Student: The target is ExbD, a biopolymer transporter protein from Gammaproteobacteria: PATPQPRPEKPIFLSVKTDKSLYLGEEKVAREQIGQVLDARTKGKKDTTIFFQADKGVDYGDLMDVMNTLRGAGYLKVGLVGLETVGKK

The starting antibody Fv is: VH: QVQLVQSGAEVKKPGSSVKVSCKASGGSSNILDFGWVRQAPGQGLEWVGSVLHLFRTTNYARKFQGRVTITADKSSNIAYMELTSLRFEDTAVYYCARLLVLLDLEEMDVLYFTMHVWGQGTTVTVSS VL: QSALTQPPSASGSPGQSVTISCTGTYNDIGEYDFVSWYQQHAGKVPKLMIFEVNERNSGVPDRFSGSKSGNTASLTVSGLQAEDEADYYCSSSTPEDNKQVFGGGTKLTVL

Here is the predicted structure of the unmutated complex.
């Protein structure tokens, strides 16, 4: 039987903190720079799924603002994750 | 870590209704999408339905359509599943689960969801 | 509405690899990467192992892997250990209506 190929890269997590700050992994990122930073991290692969996390207290409007920013940067696949890091080792 | 704590076991008669609660506690998140899955004794997993909080939509498996209502209360962080017109074959363990939801932002539509974190289950027994 | 087909049982000796299949239709499995795998030990709650065909959930050992070919998704457990003895379920989304279907489950026995 065929051996499955493991994924070579760790998933990319975008986190919104209670104070509305944004993190890509452990790196704090200004909202205006999200697209640039993501393009570097994905090497321009726009079909990469971005996993999105939000702290308790982040309101709906802030969630939608971040999603619209991802959409504007061309990252159209988003995984909504409650609290725990998906695929983190 | 998020914990999902469900209400206690229920014994019900045919034709009656049951409402099972599922409280999410611990952890920190404002994304509270829930699903319900049941498992009859000695049988496999069966999806009952899900509520997708962001889209304010609810989807039910066809076999339960018309008999099940799934709701969630954001302020208390409690999800509910109510099943009416109970039959003997509804005897099962009913699990709630927190969802992981994959979205297509072009369409603002749900592509996929999966049962990420599971509650402990609530046994519902339908007997006369 | 289609059901996903799994073998009812599978077995292997410690250290071996075992593959569990999950067959659906083009719309269930072939067209999209919307497959998850769950593990359930006897008397315990199910646990998500794999999602999106081949993404491991947090804390899942890398000896668990997923793949798909055509209309069949597969879960492979390599380096089989006694604790892997459990029931395994696949699931997929039904693309037209945002619904879930589960396979019938596979009982994995470690010999």
């Amino acid at each position: 039987p065929a051996t499955p190929q493991p994924r070579p890269e760790k998933p990319i997590f975008l986190s919104v903190k209670t104070d509305k700050s944004l993190y890509l992994g452990e790196e704090k990122v200004a909202r205006e720079q999200i697209g640039q930073v993501l393009d570097a991290r994905t090497k321009g692969k726009k079909d990469t799924t971005i996993f999105f996390q939000a702290d308790k207290g982040v309101d709906y409007g802030d969630l939608m603002d971040v999603m619209n920013t991802l959409r504007g940067a061309g990252y159209l696949k988003v995984g909504l994750v409650g609290l725990e890091t998906v695929g983190k080792k | 870590q998020v914990q999902l704590v469900q209400s206690g076991a229920e014994v019900k008669k045919p034709g009656s209704s049951v409402k099972v609660s599922c409280k999410a506690s611990g952890g920190s998140s404002n994304i509270l999408d829930f699903g319900w899955v049941r498992q009859a004794p000695g049988q496999g997993l069966e999806w009952v339905g899900s509520v997708l909080h962001l889209f304010r939509t609810t989807n039910y498996a066809r076999k339960f359509q018309g008999r099940v209502t799934i709701t969630a209360d954001k302020s208390s962080n409690i999800a509910y599943m109510e099943l009416t017109s109970l039959r003997f074959e509804d005897t099962a363990v009913y699990y709630c689960a927190r969802l992981l939801v994959l979205l297509d932002l072009e369409e603002m539509d749900v592509l996929y969801f999966t049962m990420h974190v599971w509650g402990q289950g609530t046994t519902v027994t339908v007997s006369s | 509405q289609s059901a996903l087909t799994q073998p009812p049982s599978a077995s292997g000796s410690p250290g071996q690899s075992v593959t569990i299949s999950c067959t659906g239709t083009y719309n269930d499995i072939g067209e999209y990467d919307f497959v998850s795998w769950y593990q359930q030990h006897a008397g315990k709650v199910p646990k998500l192992m794999i999602f999106e065909v081949n993404e491991r959930n947090s804390g899942v050992p890398d000896r668990f892997s997923g793949s798909k070919s055509g209309n069949t998704a597969s879960l492979t457990v390599s380096g089989l250990q006694a604790e892997d003895e459990a029931d395994y379920y696949c699931s997929s989304s039904t693309p037209e209506d945002n619904k879930q279907v589960f396979g019938g489950g596979t009982k994995l026995t470690v010999l």

Where do they meet?

Tutor: Heavy CDR-H3 pairs backbone to backbone with the target's Leu76, Val78 and Leu80, beside helix residues Met67 and Arg71. CDR-H1 reaches Val58 and Gly82, CDR-H2 meets Tyr60, and the light chain contacts Arg7, Phe51 and Lys77. Numbering is sequential along each chain; antibody residues are marked heavy or light, and the rest are the target's. All structures and outcomes here are computed, plausible but unverified by measurement. The reference is the best design so far.

Student: Heavy Val101 hydrogen-bonds to Leu80, backbone to backbone. Should I worry about heavy V101P?

Tutor: Yes, predicted binding is far worse, and no reliable pose emerges. Proline lacks an amide hydrogen and constrains the backbone, which probably disrupts the strand pairing.

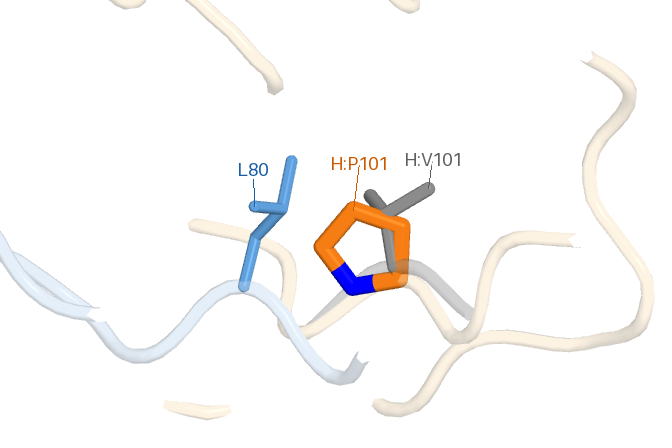
Heavy V101P by Leu80, with the old side chain gray, the new one orange and target residues blue. In every panel, a dashed line is a polar contact in that particular model; the description keeps to bonds found in a majority of the models.

Student: Heavy His116 grazes Val81 and Glu84, while light Asn57 has no stable contact. Does heavy H116L with light N57I hurt?

Tutor: No, the pair is predicted to help and becomes the reference. Heavy Leu116 only grazes Val81, light Ile57 finds no stable partner, and heavy Asn30 gains a backbone bond to Ala54. These contacts leave the gain largely unexplained.

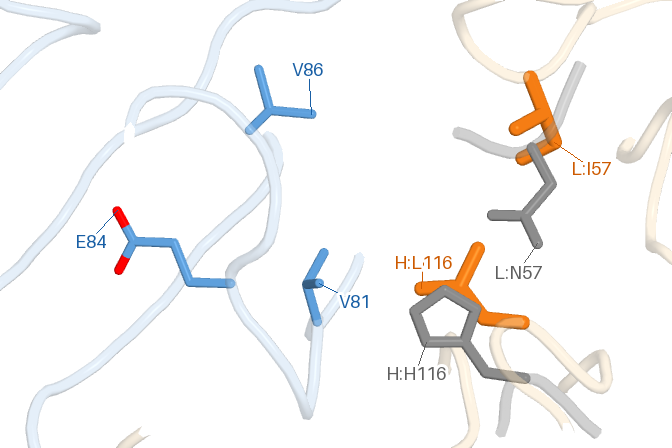
Heavy H116L and light N57I, with Val81, Glu84 and Val86.

Student: Heavy Asn30 bonds to Ala54 and Val58 and touches Lys56, heavy Val117 touches Leu83, and light Glu52 pairs with Lys77. How does binding shift with heavy N30D, heavy V117Y and light E52Q?

Tutor: Downward, in the model. Heavy Asp30 bonds to the Gly57 backbone instead, heavy Tyr117 just brushes Glu84, and neutral light Gln52 loses the salt bridge. Any of these could be responsible.

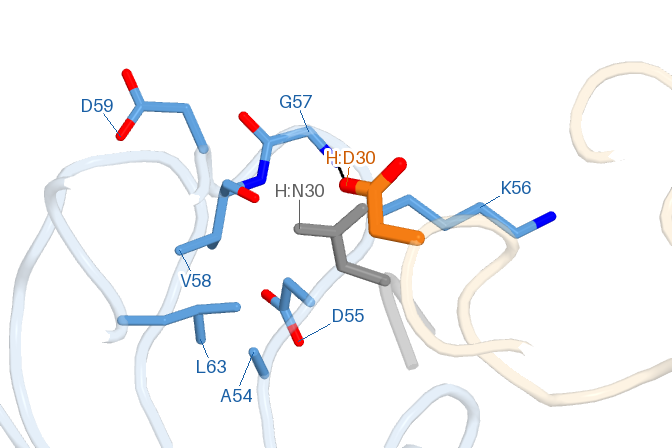
Heavy N30D beside the target stretch from Ala54 to Asp59.

Student: Heavy Val101 bonds to Leu80, heavy Leu116 grazes Val81, and light Arg56 touches Pro8. How do heavy V101Y, heavy L116M and light R56K compare with the reference?

Tutor: Their predicted affinity falls short. Heavy Tyr101 keeps the backbone bond and leans on Leu80, but heavy Ile31 loses that residue, perhaps crowded out by the ring. Heavy Met116 and light Lys56 hold no lasting contact, so the cause is uncertain.

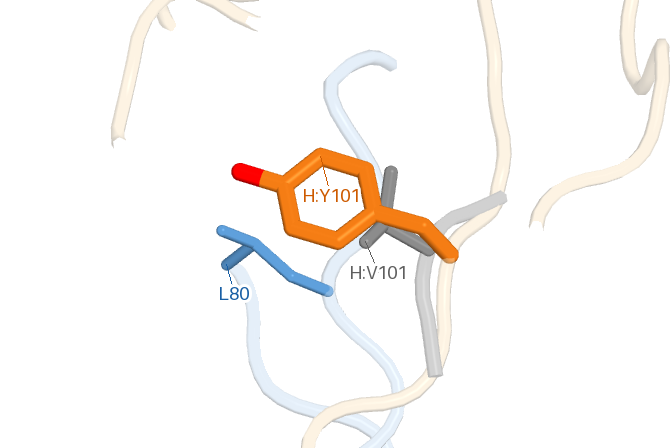
Heavy V101Y next to Leu80.

Student: Heavy Leu105 rests against Met67, Leu76 and Val78. Heavy Leu102 skims Thr49, Val78 and Gly79, and heavy Leu116 skims Val81. Could heavy L102M, L105Y and L116R wreck binding?

Tutor: Yes, it is predicted to be far worse, with no trustworthy pose to inspect. A bulky ring or a new charge beside nonpolar surface might fit poorly, but neither is tested alone.

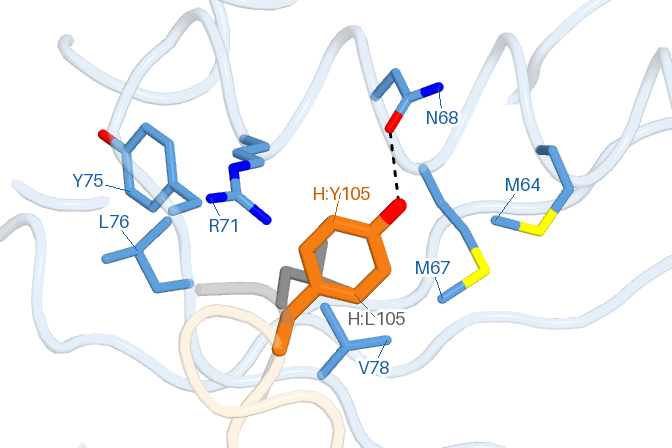
Heavy L105Y among Met67, Arg71, Leu76 and Val78.

Student: Heavy Asn30 still contacts Ala54, Lys56 and Val58. Does heavy N30A hurt?

Tutor: No, it helps predicted binding greatly and becomes the reference. Heavy Ala30 gives up the Val58 hydrogen bond, keeps the backbone bond to Ala54, and nestles against Ala54 and Lys56. Heavy Ile31 gains Phe52 and light Arg56 forms a salt bridge with Glu9, though heavy Glu106 loses its Arg71 bond. A methyl group probably lets the loop settle without burying a polar amide.

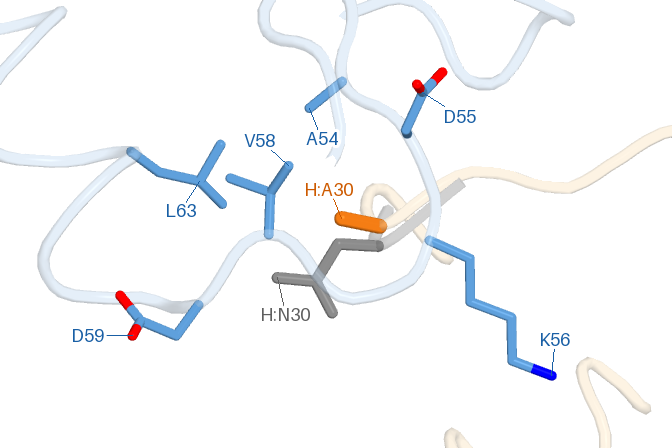
Heavy N30A near Ala54, Lys56 and Val58.

Student: Heavy Ile31 now touches Phe52, Gln53, Leu80, Val81 and Gly82. Heavy Phe55 grazes Leu80, and light Ile57 lies against Pro6 and Arg7. Which way do heavy I31F, heavy F55Y and light I57L move binding?

Tutor: Sharply downward, by prediction. The pose moves: heavy Phe31 meets Leu63 instead, heavy Tyr55 loses contact, and light Leu57 meets Val86. Heavy Ser29 and Ala30 lose contacts with Ala54. The phenyl ring may not fit the isoleucine's niche, although its companions could contribute.

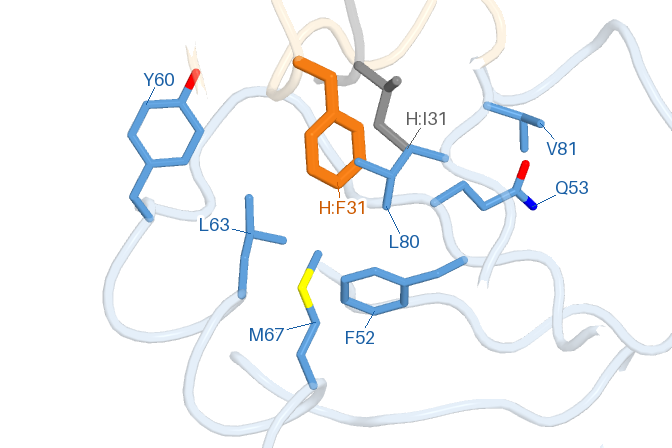
Heavy I31F with Phe52, Gln53, Leu63, Leu80 and Val81.

Student: Heavy Leu105 touches Met67, Leu76 and Val78, and its backbone bonds to Arg71 and Leu76. How does heavy L105W measure up?

Tutor: It falls short of the reference in modelled affinity. Tryptophan keeps the Leu76 bond and spreads along Met64, Met67 and Arg71, bonding to the Met67 backbone. However, it loses Val78 and the Arg71 bond, and heavy Met108 loses Met64. Leucine seems to fit better between helix and strand.

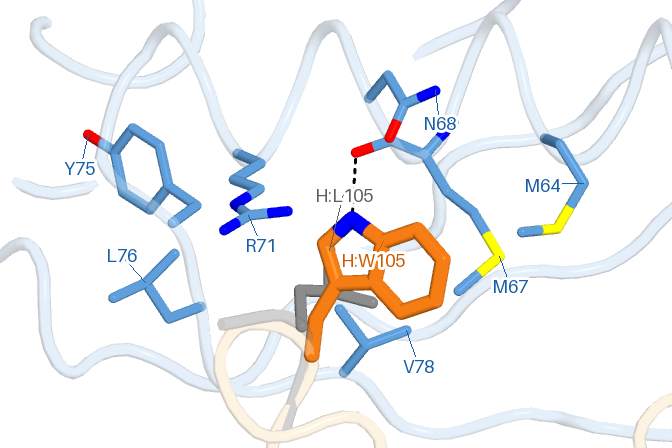
Heavy L105W with Met64, Met67, Arg71, Leu76 and Val78.

Student: Should I worry about heavy M108L, given that the methionine touches Met64?

Tutor: No, predicted binding is about the same, and the reference stays. The shorter leucine loses Met64, and light Arg56 loses its Glu9 salt bridge, suggesting neither contact is essential.

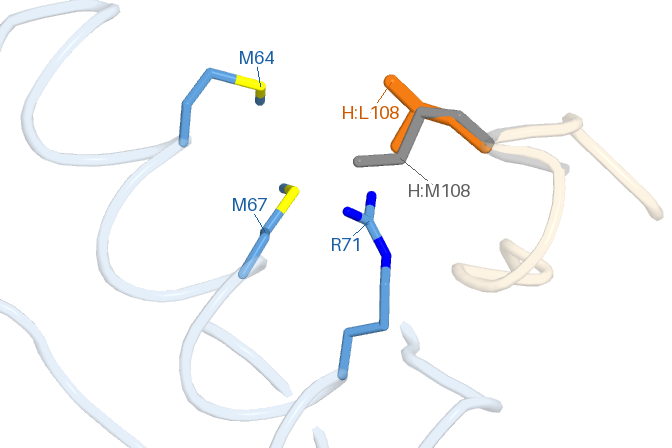
Heavy M108L near Met64, Met67 and Arg71.

Student: Heavy Gly26 brushes Glu84, heavy Leu54 touches Tyr60, and light Arg56 holds Glu9 by backbone and side chain. Do heavy G26H, heavy L54I and light R56P hurt?

Tutor: No, computed binding is essentially unchanged, so they aren't kept. Heavy Ile54 adds Leu63, Met67 and Leu80, light Pro56 switches to Arg7, and heavy His26 has no stable partner. Gains and losses may cancel.

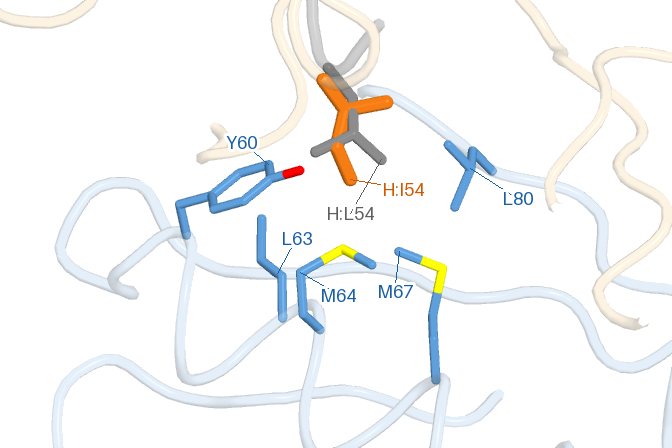
Heavy L54I with Tyr60, Leu63, Met67 and Leu80.

Student: Heavy Val101 bonds to Leu80, heavy Met108 touches Met64, and light Glu52 pairs with Lys77. Is there any shift with heavy V101K, heavy M108L and light E52Y?

Tutor: A large predicted shift downward. Heavy Lys101 keeps its backbone bond, heavy Leu108 loses Met64, and light Tyr52 trades the salt bridge for Pro11, Thr49 and target Phe51. The pose changes, and heavy Ser29 and Ala30 lose their bonds to Ala54. Since heavy M108L alone is neutral, the other substitutions are likelier causes.

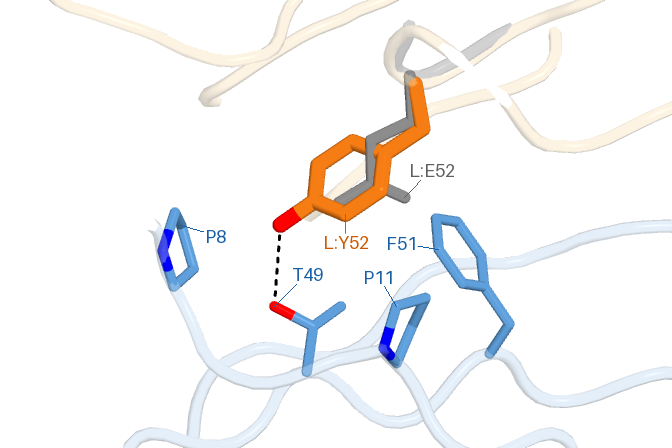
Light E52Y with Pro11, Thr49 and target Phe51, the old binder laid onto the new pose.

Student: Heavy Leu103 touches Met67 and Leu80 and bonds to Val78, while light Ser58 bonds to Arg7. How do heavy L103R and light S58N compare with the reference?

Tutor: They fall far short in predicted affinity. Both keep their backbone pairing, but heavy Arg103 loses Met67 and Leu80, and light Asn58 loses a side-chain bond to Arg7. A charge probably suits that nonpolar patch poorly, though the effects aren't separated.

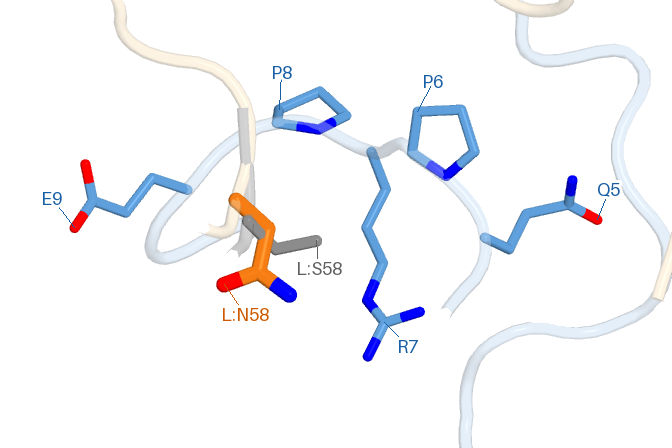
Light S58N beside Pro6, Arg7 and Pro8.

Student: Heavy Leu105 contacts Met67, Arg71, Leu76 and Val78, and light Phe51 touches Pro8 and target Phe51. Are heavy L105P and light F51I a worry?

Tutor: Yes, binding is predicted to worsen greatly. Heavy Pro105 still touches Leu76 but loses the backbone bond to it, along with Met67 and Val78. Light Ile51 loses both partners. The missing amide hydrogen and missing aromatic ring could each matter.

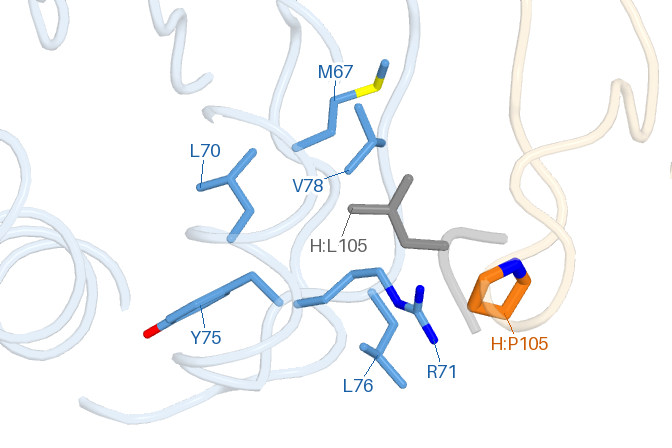
Heavy L105P with Met67, Arg71, Leu76 and Val78.

Student: Heavy Ile31 sits against Phe52, Gln53 and Leu80 through Gly82, and light Phe51 against Pro8 and target Phe51. Do heavy I31L and light F51L hurt?

Tutor: Yes, severely, according to the prediction. Heavy Leu31 keeps Leu80 and Gly82 but exchanges the rest for Leu63, and heavy Ser29 loses Ala54 and Gly82. Light Leu51 makes no lasting contact. Shape apparently matters beyond hydrophobicity, at one position or both.

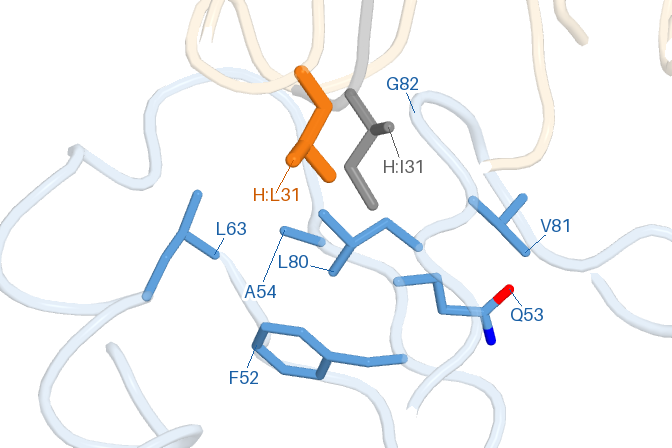
Heavy I31L with Phe52, Leu63, Leu80 and Gly82.

Student: Heavy Ser28 touches Lys56, heavy Ala30 rests on Ala54 and Lys56, and heavy Leu99 skims Leu80 through Gly82. How does binding shift with heavy S28G, A30G and L99F?

Tutor: Far downward, in the model. Heavy Gly28 only brushes the target, and heavy Gly30 bonds to Ala54 and Asp55 but loses the methyl contacts. Heavy Phe99 gains a backbone bond to Gly82, while heavy Ile31 loses Val81. The loop may become too flexible, or the ring may crowd it.

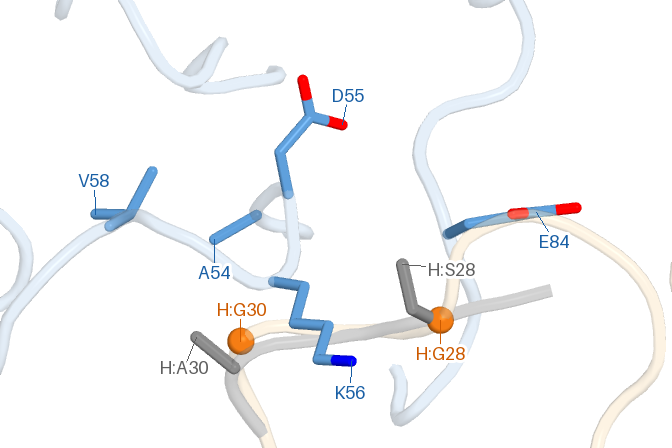
Heavy A30G and S28G near Ala54, Asp55, Lys56 and Glu84.

Student: Heavy Ser28 touches Lys56, heavy Leu54 touches Tyr60, and heavy Leu103 touches Met67 and Leu80. How do heavy S28G, L54M and L103V compare with the reference?

Tutor: They outperform it in predicted affinity and are kept. Heavy Val103 retains Leu80 and the Val78 bond but releases Met67, which heavy Met54 now reaches, along with Tyr60 and Leu63. Heavy Gly28 merely grazes Lys56 and Glu84, while heavy Gly27 and Ala30 gain bonds to Glu84 and Asp55. Valine favors strands and methionine can mold to the helix, but the credit can't be divided.

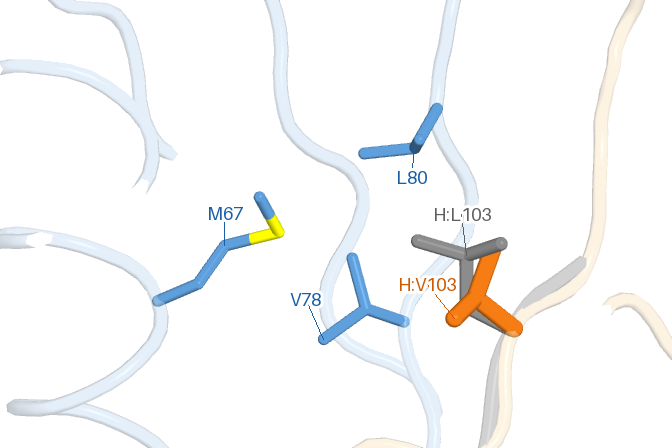
Heavy L103V with Met67, Val78 and Leu80.

Student: Which design is best overall?

Tutor: That one, predicted to bind far better than the start, with a confidently modelled interface. It carries heavy S28G, N30A, L54M, L103V and H116L, plus light N57I: VH: QVQLVQSGAEVKKPGSSVKVSCKASGGGSAILDFGWVRQAPGQGLEWVGSVLHMFRTTNYARKFQGRVTITADKSSNIAYMELTSLRFEDTAVYYCARLLVLVDLEEMDVLYFTMLVWGQGTTVTVSS VL: QSALTQPPSASGSPGQSVTISCTGTYNDIGEYDFVSWYQQHAGKVPKLMIFEVNERISGVPDRFSGSKSGNTASLTVSGLQAEDEADYYCSSSTPEDNKQVFGGGTKLTVL

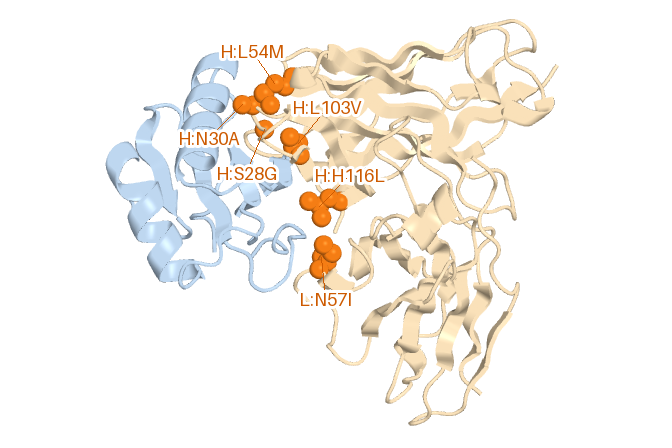
The final complex, with the target pale blue, the binder pale orange and side chains changed from the start as orange spheres.

Student: So what does this target want?

Tutor: The predictions favor backbone pairing of heavy Val101, Val103 and Leu105 with Leu80, Val78 and Leu76, using moderately sized nonpolar side chains. They favor alanine at heavy 30 against Ala54 and Lys56, the only gain traced to a single substitution. Heavy Met54 covers the helix, and heavy Leu116 and light Ile57 end up against Pro6, while heavy 108 tolerates leucine.

On evidence from combined substitutions, they also favor keeping heavy Ile31 against Leu80 through Gly82, aromatic light Phe51 against target Phe51, and acidic light Glu52 opposite Lys77. They disfavor proline at heavy 101 and tryptophan at heavy 105 and, less certainly, other rings or positive charges along that paired strand.